Mutational analysis of a minibinder against a DUF4440 domain-containing protein

The target is a DUF4440 domain-containing protein from Pseudomonadota, and the sequence used may represent one domain of it: MGQSAPGRFRHHRSQQRRGLMTRERREQEIRALIDDWTDAICNGDIKRVLENRTDDIVLYDVPEPLQSTGIKAYEATWSLFFDHNPAGPNRFCFRDIQIVAGEDVAYAFGRLVIGGGDAHCRLTLGLRRVNGEWKVTHEHHSMPIKLG

The starting design is a helical minibinder of 74 residues: MSATMKFAIKILKEMGLDNYSDEELEEMALKYIEKYGLTEEQFLDQLEYHKDNAYFIYVIKLFAKKALNDGYFK

Predicted starting complex, target first:
């Protein structure tokens, strides 16, 4: 910093370092959010499951209805899920996660193992940055169908 | 009852719906088939594909409760 002469090269390097740290930080923040969320599910902690969702979240899930809209409907799906699926270690695992994170919008996707075993489900999360924090605004849970 | 339906009911019981009678499971299966536009063979194929999938088992159990306990058609 004793060089007060701002070279295009030095200024570019500074921005590149910050850009890389910011991108890495964004991905790290989203991975931490996902890890906390899956931990909450494994512990049956519905309050924590809801913490990083927006009030207007939209859920597409396998059981009807076609969609669940809003945080109250989202919470109800988890209440129902836990009524039939006991919580416990490794009972909800989100694996092979890929994250594409912009400044204010992101998505994450991967595979789900629910209830242990080899079940092949998938999950996609849509995220927005709200007041400086990542929040999930969309979830899509799916499984394949058998084609004859 | 068709042979396909009898086999489907056997699989449904193996999946954990053995608390229902054969008649109740047939009723549920026919409602599922009609709702999703399937044939009986397509329904059986789904059961065979997903019989060890814990999330599918959860989904089918929810459907059965709704179809048989909530007066789904009345």
């Amino acid at each position: 910093m004793g060089q007060s002469a701002p070279g295009r090269f030095r200024h570019h390097r500074s921005q590149q370092r910050r850009g890389l740290m910011t991108r890495e930080r964004r991905e790290q923040e989203i991975r931490a959010l996902i890890d906390d969320w899956t931990d909450a599910i494994c512990n049956g902690d519905i309050k924590r499951v809801l913490e990083n969702r927006t009030d207007d979240i939209v859920l597409y899930d396998v059981p009807e209805p076609l969609q669940s809209t809003g945080i109250k409907a989202y919470e109800a799906t988890w209440s129902l899920f836990f009524d039939h699926n006991p919580a416990g270690p490794n009972r909800f695992c989100f694996r092979d996660i890929q994250i594409v994170a912009g400044e204010d919008v992101a998505y994450a996707f991967g595979r789900l193992v629910i209830g242990g075993g080899d079940a092949h489900c998938r999950l996609t999360l849509g995220l927005r940055r709200v007041n400086g924090e990542w929040k999930v605004t969309h979830e899509h849970h799916s499984m394949p169908i058998k084609l004859g | 009852m068709s042979a396909t339906m009898k086999f489907a009911i056997k699989i449904l019981k193996e999946m954990g719906l053995d608390n229902y009678s054969d008649e109740e499971l047939e009723e549920m299966a026919l409602k599922y088939i009609e709702k999703y536009g399937l044939t009986e063979e397509q329904f059986l194929d789904q059961l065979e594909y997903h019989k060890d999938n814990a999330y599918f088992i959860y989904v089918i159990k929810l459907f059965a409760k709704k179809a048989l306990n909530d007066g789904y058609f009345k």

The site on the target combines a largely hydrophobic surface (V62, P63, L80, F81, I114, C121 and M143) with polar residues such as E64, H84 and H120 and the C-terminal stretch from P144 to G148. The binder meets it mainly through its third and fourth helices. All structures and binding effects described here are computed and await experimental testing. Mutations refer to the binder, and each variant is compared with the parent sequence, the best design up to that point.

The binder bearing D45E+Y49F is predicted to engage the target about as tightly as the starting design, which remains the parent. E45 reaches target G148, while F49 keeps the tyrosine's contact with K146 and adds P144. The hydroxyl at position 49 therefore seems dispensable at this stage.

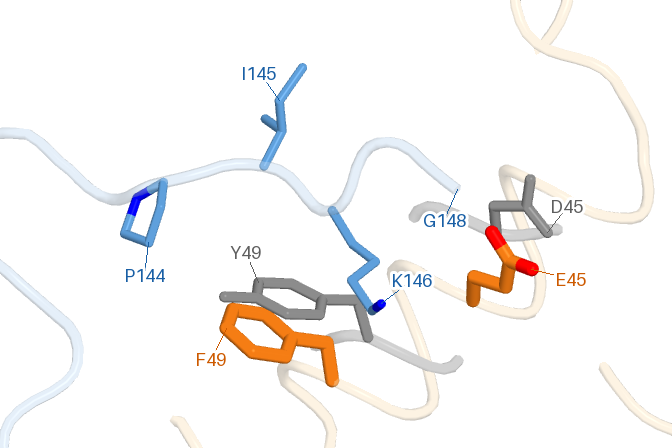
Y49F and D45E beside target P144 to G148, with old side chains in gray, new ones in orange and target residues in blue. These views use one predicted model apiece and draw its polar contacts as dashes; some don't hold up in repeat predictions, and the text doesn't count them.

Taken together, Q46L+Y49K+Y58F appears to disfavor predicted binding strongly, and the variant is dropped. No reliable complex emerges, so only the parent's contacts offer clues. Leucine cannot reproduce the hydrogen bond from Q46 to the target's K146 backbone, nor phenylalanine that from Y58 to the F81 backbone, and K49 would bring a like charge near K146.

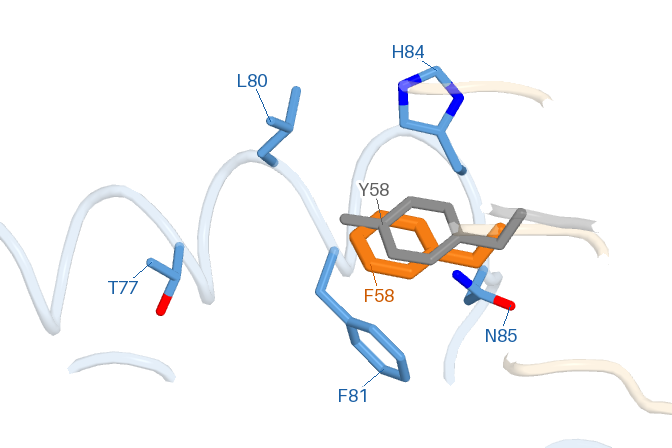
Y58F with target T77, L80, F81, H84 and N85.

The Y49N+K66E+Y72F substitutions reduce predicted affinity and are not retained. The binding mode is uncertain, but asparagine removes the ring lying against target K146, and E66 would place an acid near target E64. Y72 has no consistent contact to lose.

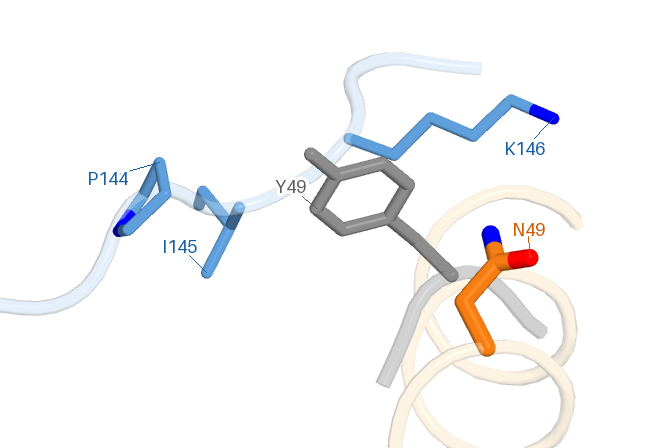
Y49N with target P144, I145 and K146.

The binder bearing M15E+Q46N+K65Y is expected to bind more tightly and becomes the parent sequence. The shorter amide of N46 preserves the hydrogen bond to the target's K146 backbone and rests against both I145 and K146. Y65 gives up the lysine's hydrogen bond to H84, and neither it nor E15 touches the target consistently. Elsewhere, binder Y49 and H50 gain contact with H120, and A54 forms a backbone hydrogen bond with I114. A closer overall fit may explain the gain, although no single mutation can be credited.

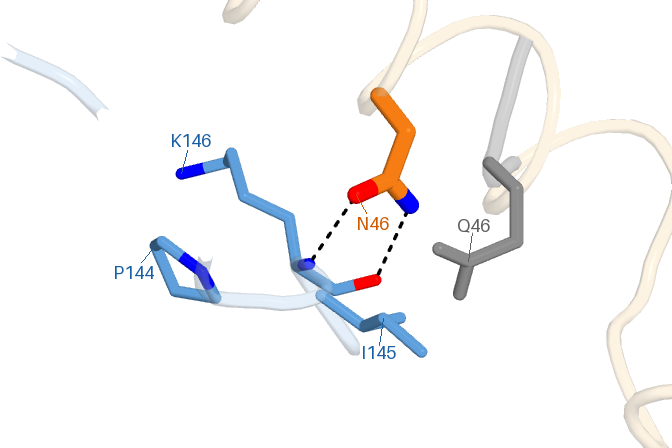
Q46N with target P144, I145 and K146.

In combination, D45E+D52Q+F56M appears highly unfavorable to predicted binding and is discarded. The binder cannot be placed with confidence. Since D45E was tolerated earlier, suspicion falls on the loss of F56, whose ring lies against target M143, or of D52, which grazes I114, G116 and G117.

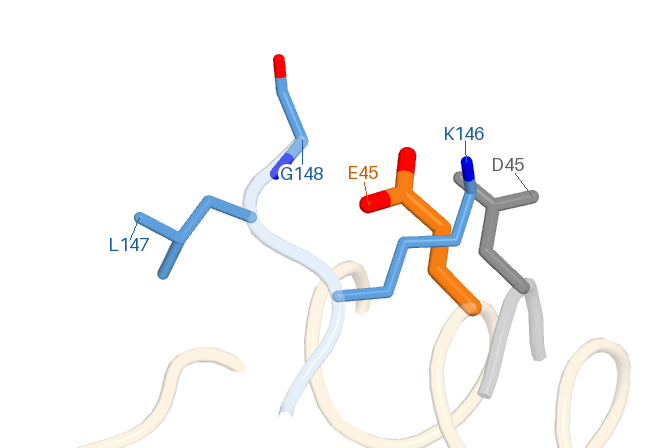
D45E with target K146, L147 and G148.

The D45Q+Y49H substitutions lower computed affinity, leaving the parent unchanged. Q45 only brushes target G148. H49 retains K146 but loses the tyrosine's packing and hydrogen bonds with H120, and the backbone bond between binder A54 and target I114 also disappears. The smaller ring may be unable to span H120 and K146.

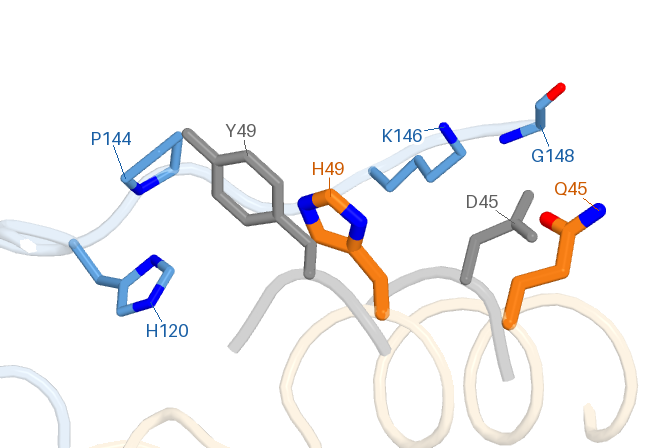
Y49H and D45Q with target H120, P144, K146 and G148.

The binder bearing D45T+N46G+K66S is predicted to hold the target far less tightly and is set aside. Its position is unresolved. Glycine removes the side chain that bonds to the target's K146 backbone and may destabilize the third helix, while serine forfeits the salt bridge that K66 makes with target E64 in this parent.

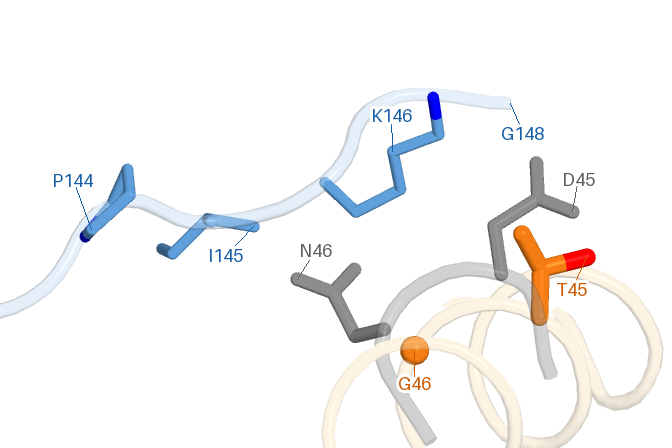
N46G and D45T with target P144 to G148.

As a pair, D45S+L62Y appears to disfavor binding in the model and is not kept. S45 remains marginal, and Y62 touches target P63 and L80 just as leucine does. However, binder Y58 loses its hydrogen bond to the F81 backbone, which suggests that the larger ring disturbs its neighbor.

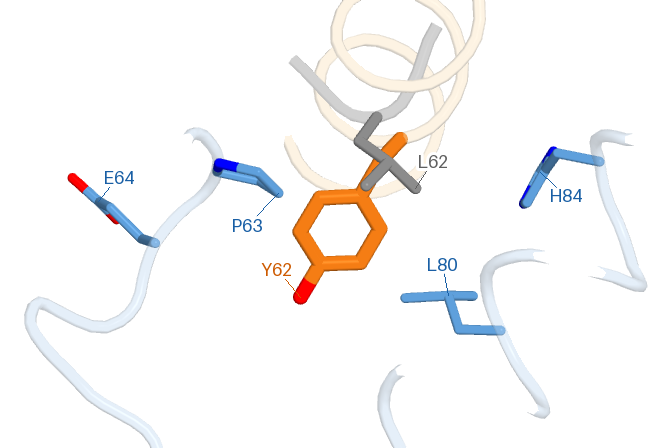
L62Y with target P63, E64, L80 and H84.

The Y49K+K66L substitutions sharply reduce predicted affinity and are rejected. No dependable structure is obtained. The variant gives up both the aromatic ring between target H120 and K146 and the salt bridge to E64, and either loss could be responsible.

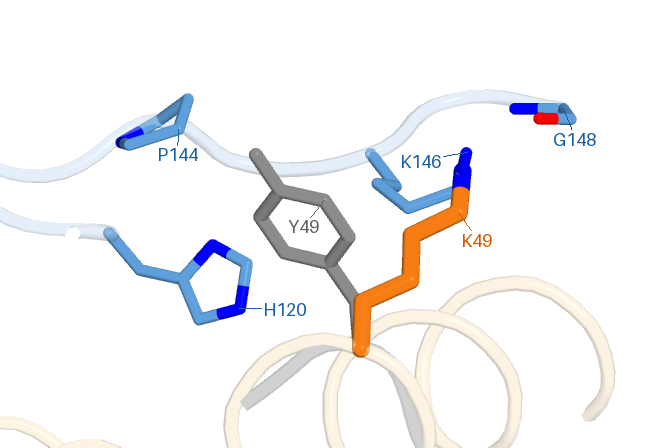
Y49K, superposed on the earlier design's pose, with target H120, P144, K146 and G148.

The binder bearing D45Y+Y58L is expected to engage the target much more weakly, so the parent stands. Its placement is again uncertain. Y58 contacts target L80, F81, H84 and N85 and bonds to the F81 backbone, whereas leucine has neither the reach nor the hydroxyl. This seems a likelier cause than the change at peripheral position 45.

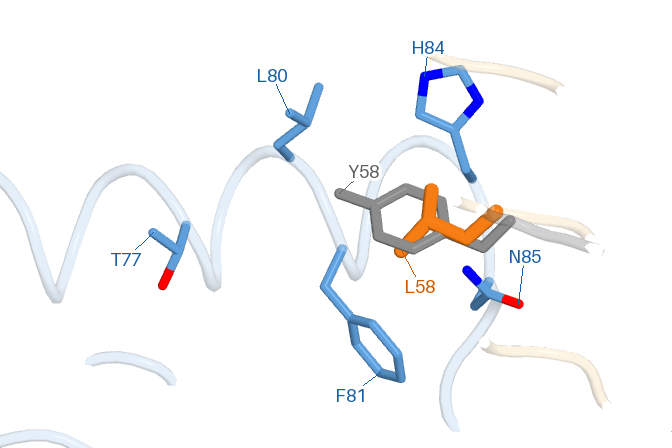
Y58L with target T77, L80, F81, H84 and N85.

Taken together, D45L+A54G+Y55M appears to favor predicted binding and is carried forward. L45 lies against target K146 and G148, where aspartate made little contact. G54 keeps the backbone bond to I114. M55 retains V62, I114 and C121 but loses the tyrosine's hydrogen bond to D61 and its contacts with P63, F81 and M143. Binder K61 now bonds to the H84 backbone and Y65 reaches L80, while K35 loses its salt bridge to E64. The smaller residues at 54 and 55 may let the helix settle differently, though their effect is not separable from that of L45.

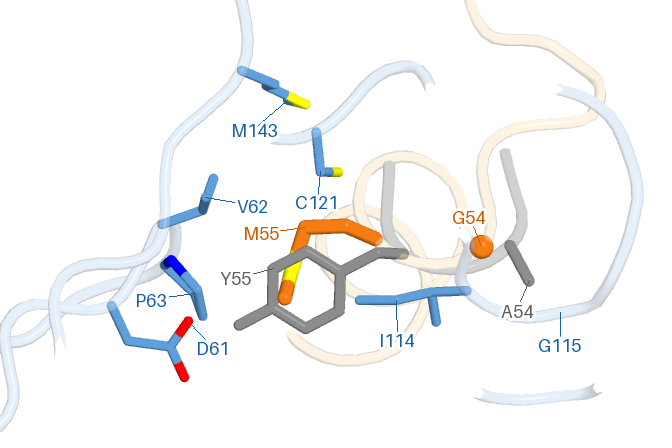
Y55M and A54G with target D61, V62, P63, I114, G115, C121 and M143.

The D52N+F56I substitutions greatly reduce computed affinity and are not adopted. In the parent, D52 hydrogen-bonds to target H120 and the D118 backbone, despite sharing the charge of D118. Asparagine should relieve that repulsion, yet no credible complex forms. The carboxylate may matter to H120, or isoleucine may cover M143 less well than phenylalanine.

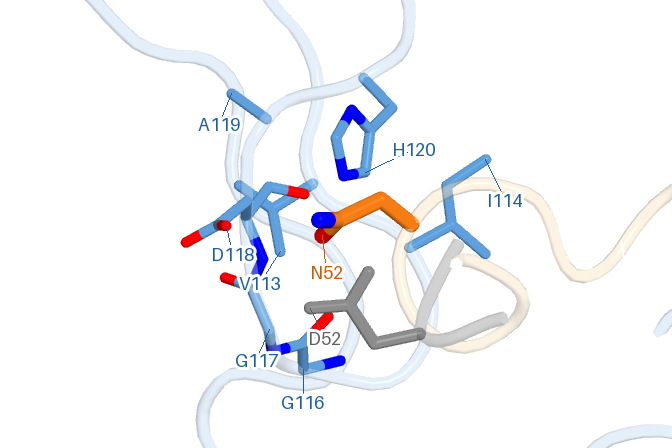
D52N, superposed on the earlier design's pose, with target I114, G116 to D118 and H120.

The binder bearing L38M+V59I is predicted to bind more tightly and becomes the new parent. I59 rests against target V62, which valine only grazed in the preceding parent, and binder M55 gains contact with M143. M38 has no persistent contact, so fuller packing of the hydrophobic surface is the more plausible explanation.

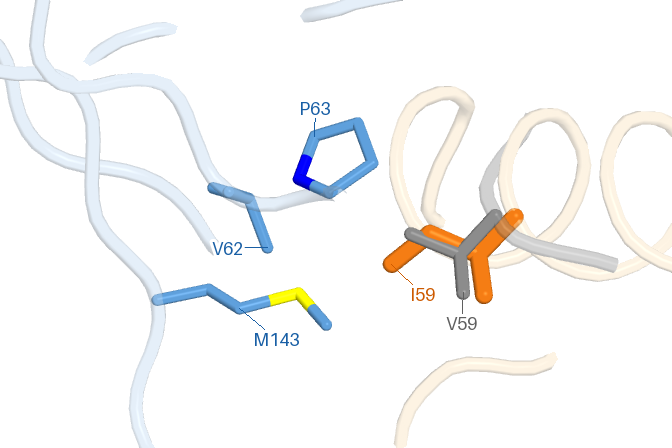
V59I with target V62, P63 and M143.

Jointly, Y36W+Y65M appears to favor binding in the model and is retained. The larger ring of W36 reaches target M143, whereas tyrosine only skimmed E64. M65 keeps L80 but releases H84. Binder M38 now meets I145, and M55 and Y58 meet P63, consistent with broader nonpolar burial.

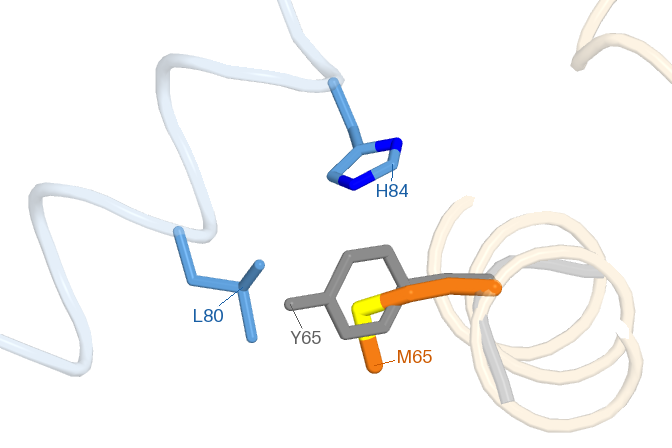
Y65M with target L80 and H84.

The K61H+K66R substitutions markedly reduce predicted affinity and are discarded. The complex is poorly defined. Histidine may be too short to reproduce the bond from K61 to the target's H84 backbone. Arginine could in principle keep the salt bridge to E64, so the contacts do not readily explain any cost at position 66.

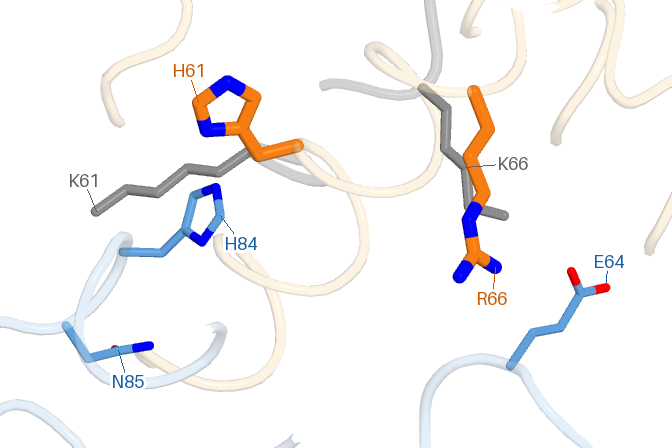
K66R and K61H with target E64, H84 and N85.

The binder bearing M38K+F56I+I59V is expected to engage the target far less tightly and is dropped. No trustworthy binding mode is found. The variant puts a charge beside target I145, removes the ring against M143 and shortens the side chain near V62, all of which plausibly erode hydrophobic packing.

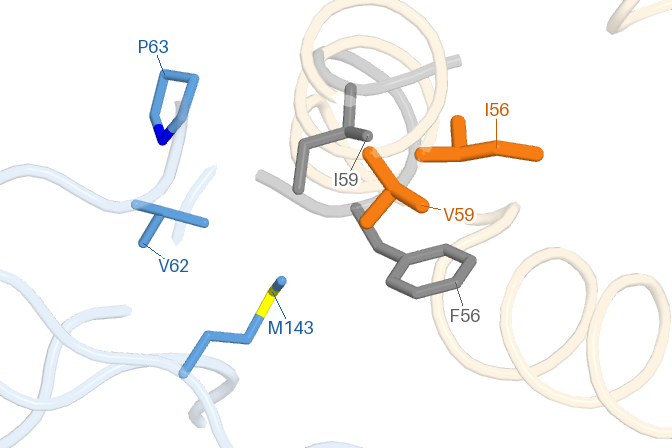
I59V and F56I with target V62, P63 and M143.

The best design overall is thus the parent established by Y36W+Y65M, which carries M15E+Y36W+L38M+D45L+Q46N+A54G+Y55M+V59I+K65M relative to the start. It is predicted to bind far better, with a confidently modelled interface in which E15 also hydrogen-bonds to target H84.

Its sequence is: MSATMKFAIKILKEEGLDNYSDEELEEMALKYIEKWGMTEEQFLLNLEYHKDNGMFIYIIKLFAMKALNDGYFK

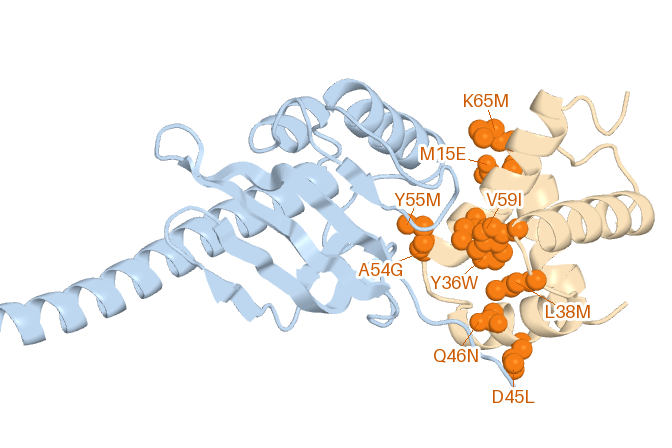
The final complex, with the target in pale blue, the binder in pale orange and side chains that differ from the start as orange spheres.

The predictions favor a nonpolar core, with binder M55, I59, L62 and M65 along target V62, P63, I114, C121 and L80, and the aromatic W36 and F56 against M143. On one flank, they favor tyrosine at 58 and lysine at 61, which bond to the F81 and H84 backbones, and lysine at 66 opposite E64. On the other, they favor leucine at 45, a side-chain amide at 46 for the K146 backbone, a six-membered aromatic ring at 49, and H50, D52 and a small residue at 54 around P144, H120 and I114. Changes to avoid include replacing F56, Y58, D52 or K66, putting lysine, asparagine or histidine at 49, removing the amide at 46 and enlarging L62 to tyrosine. Because every variant combines mutations, these preferences remain inferences about individual positions.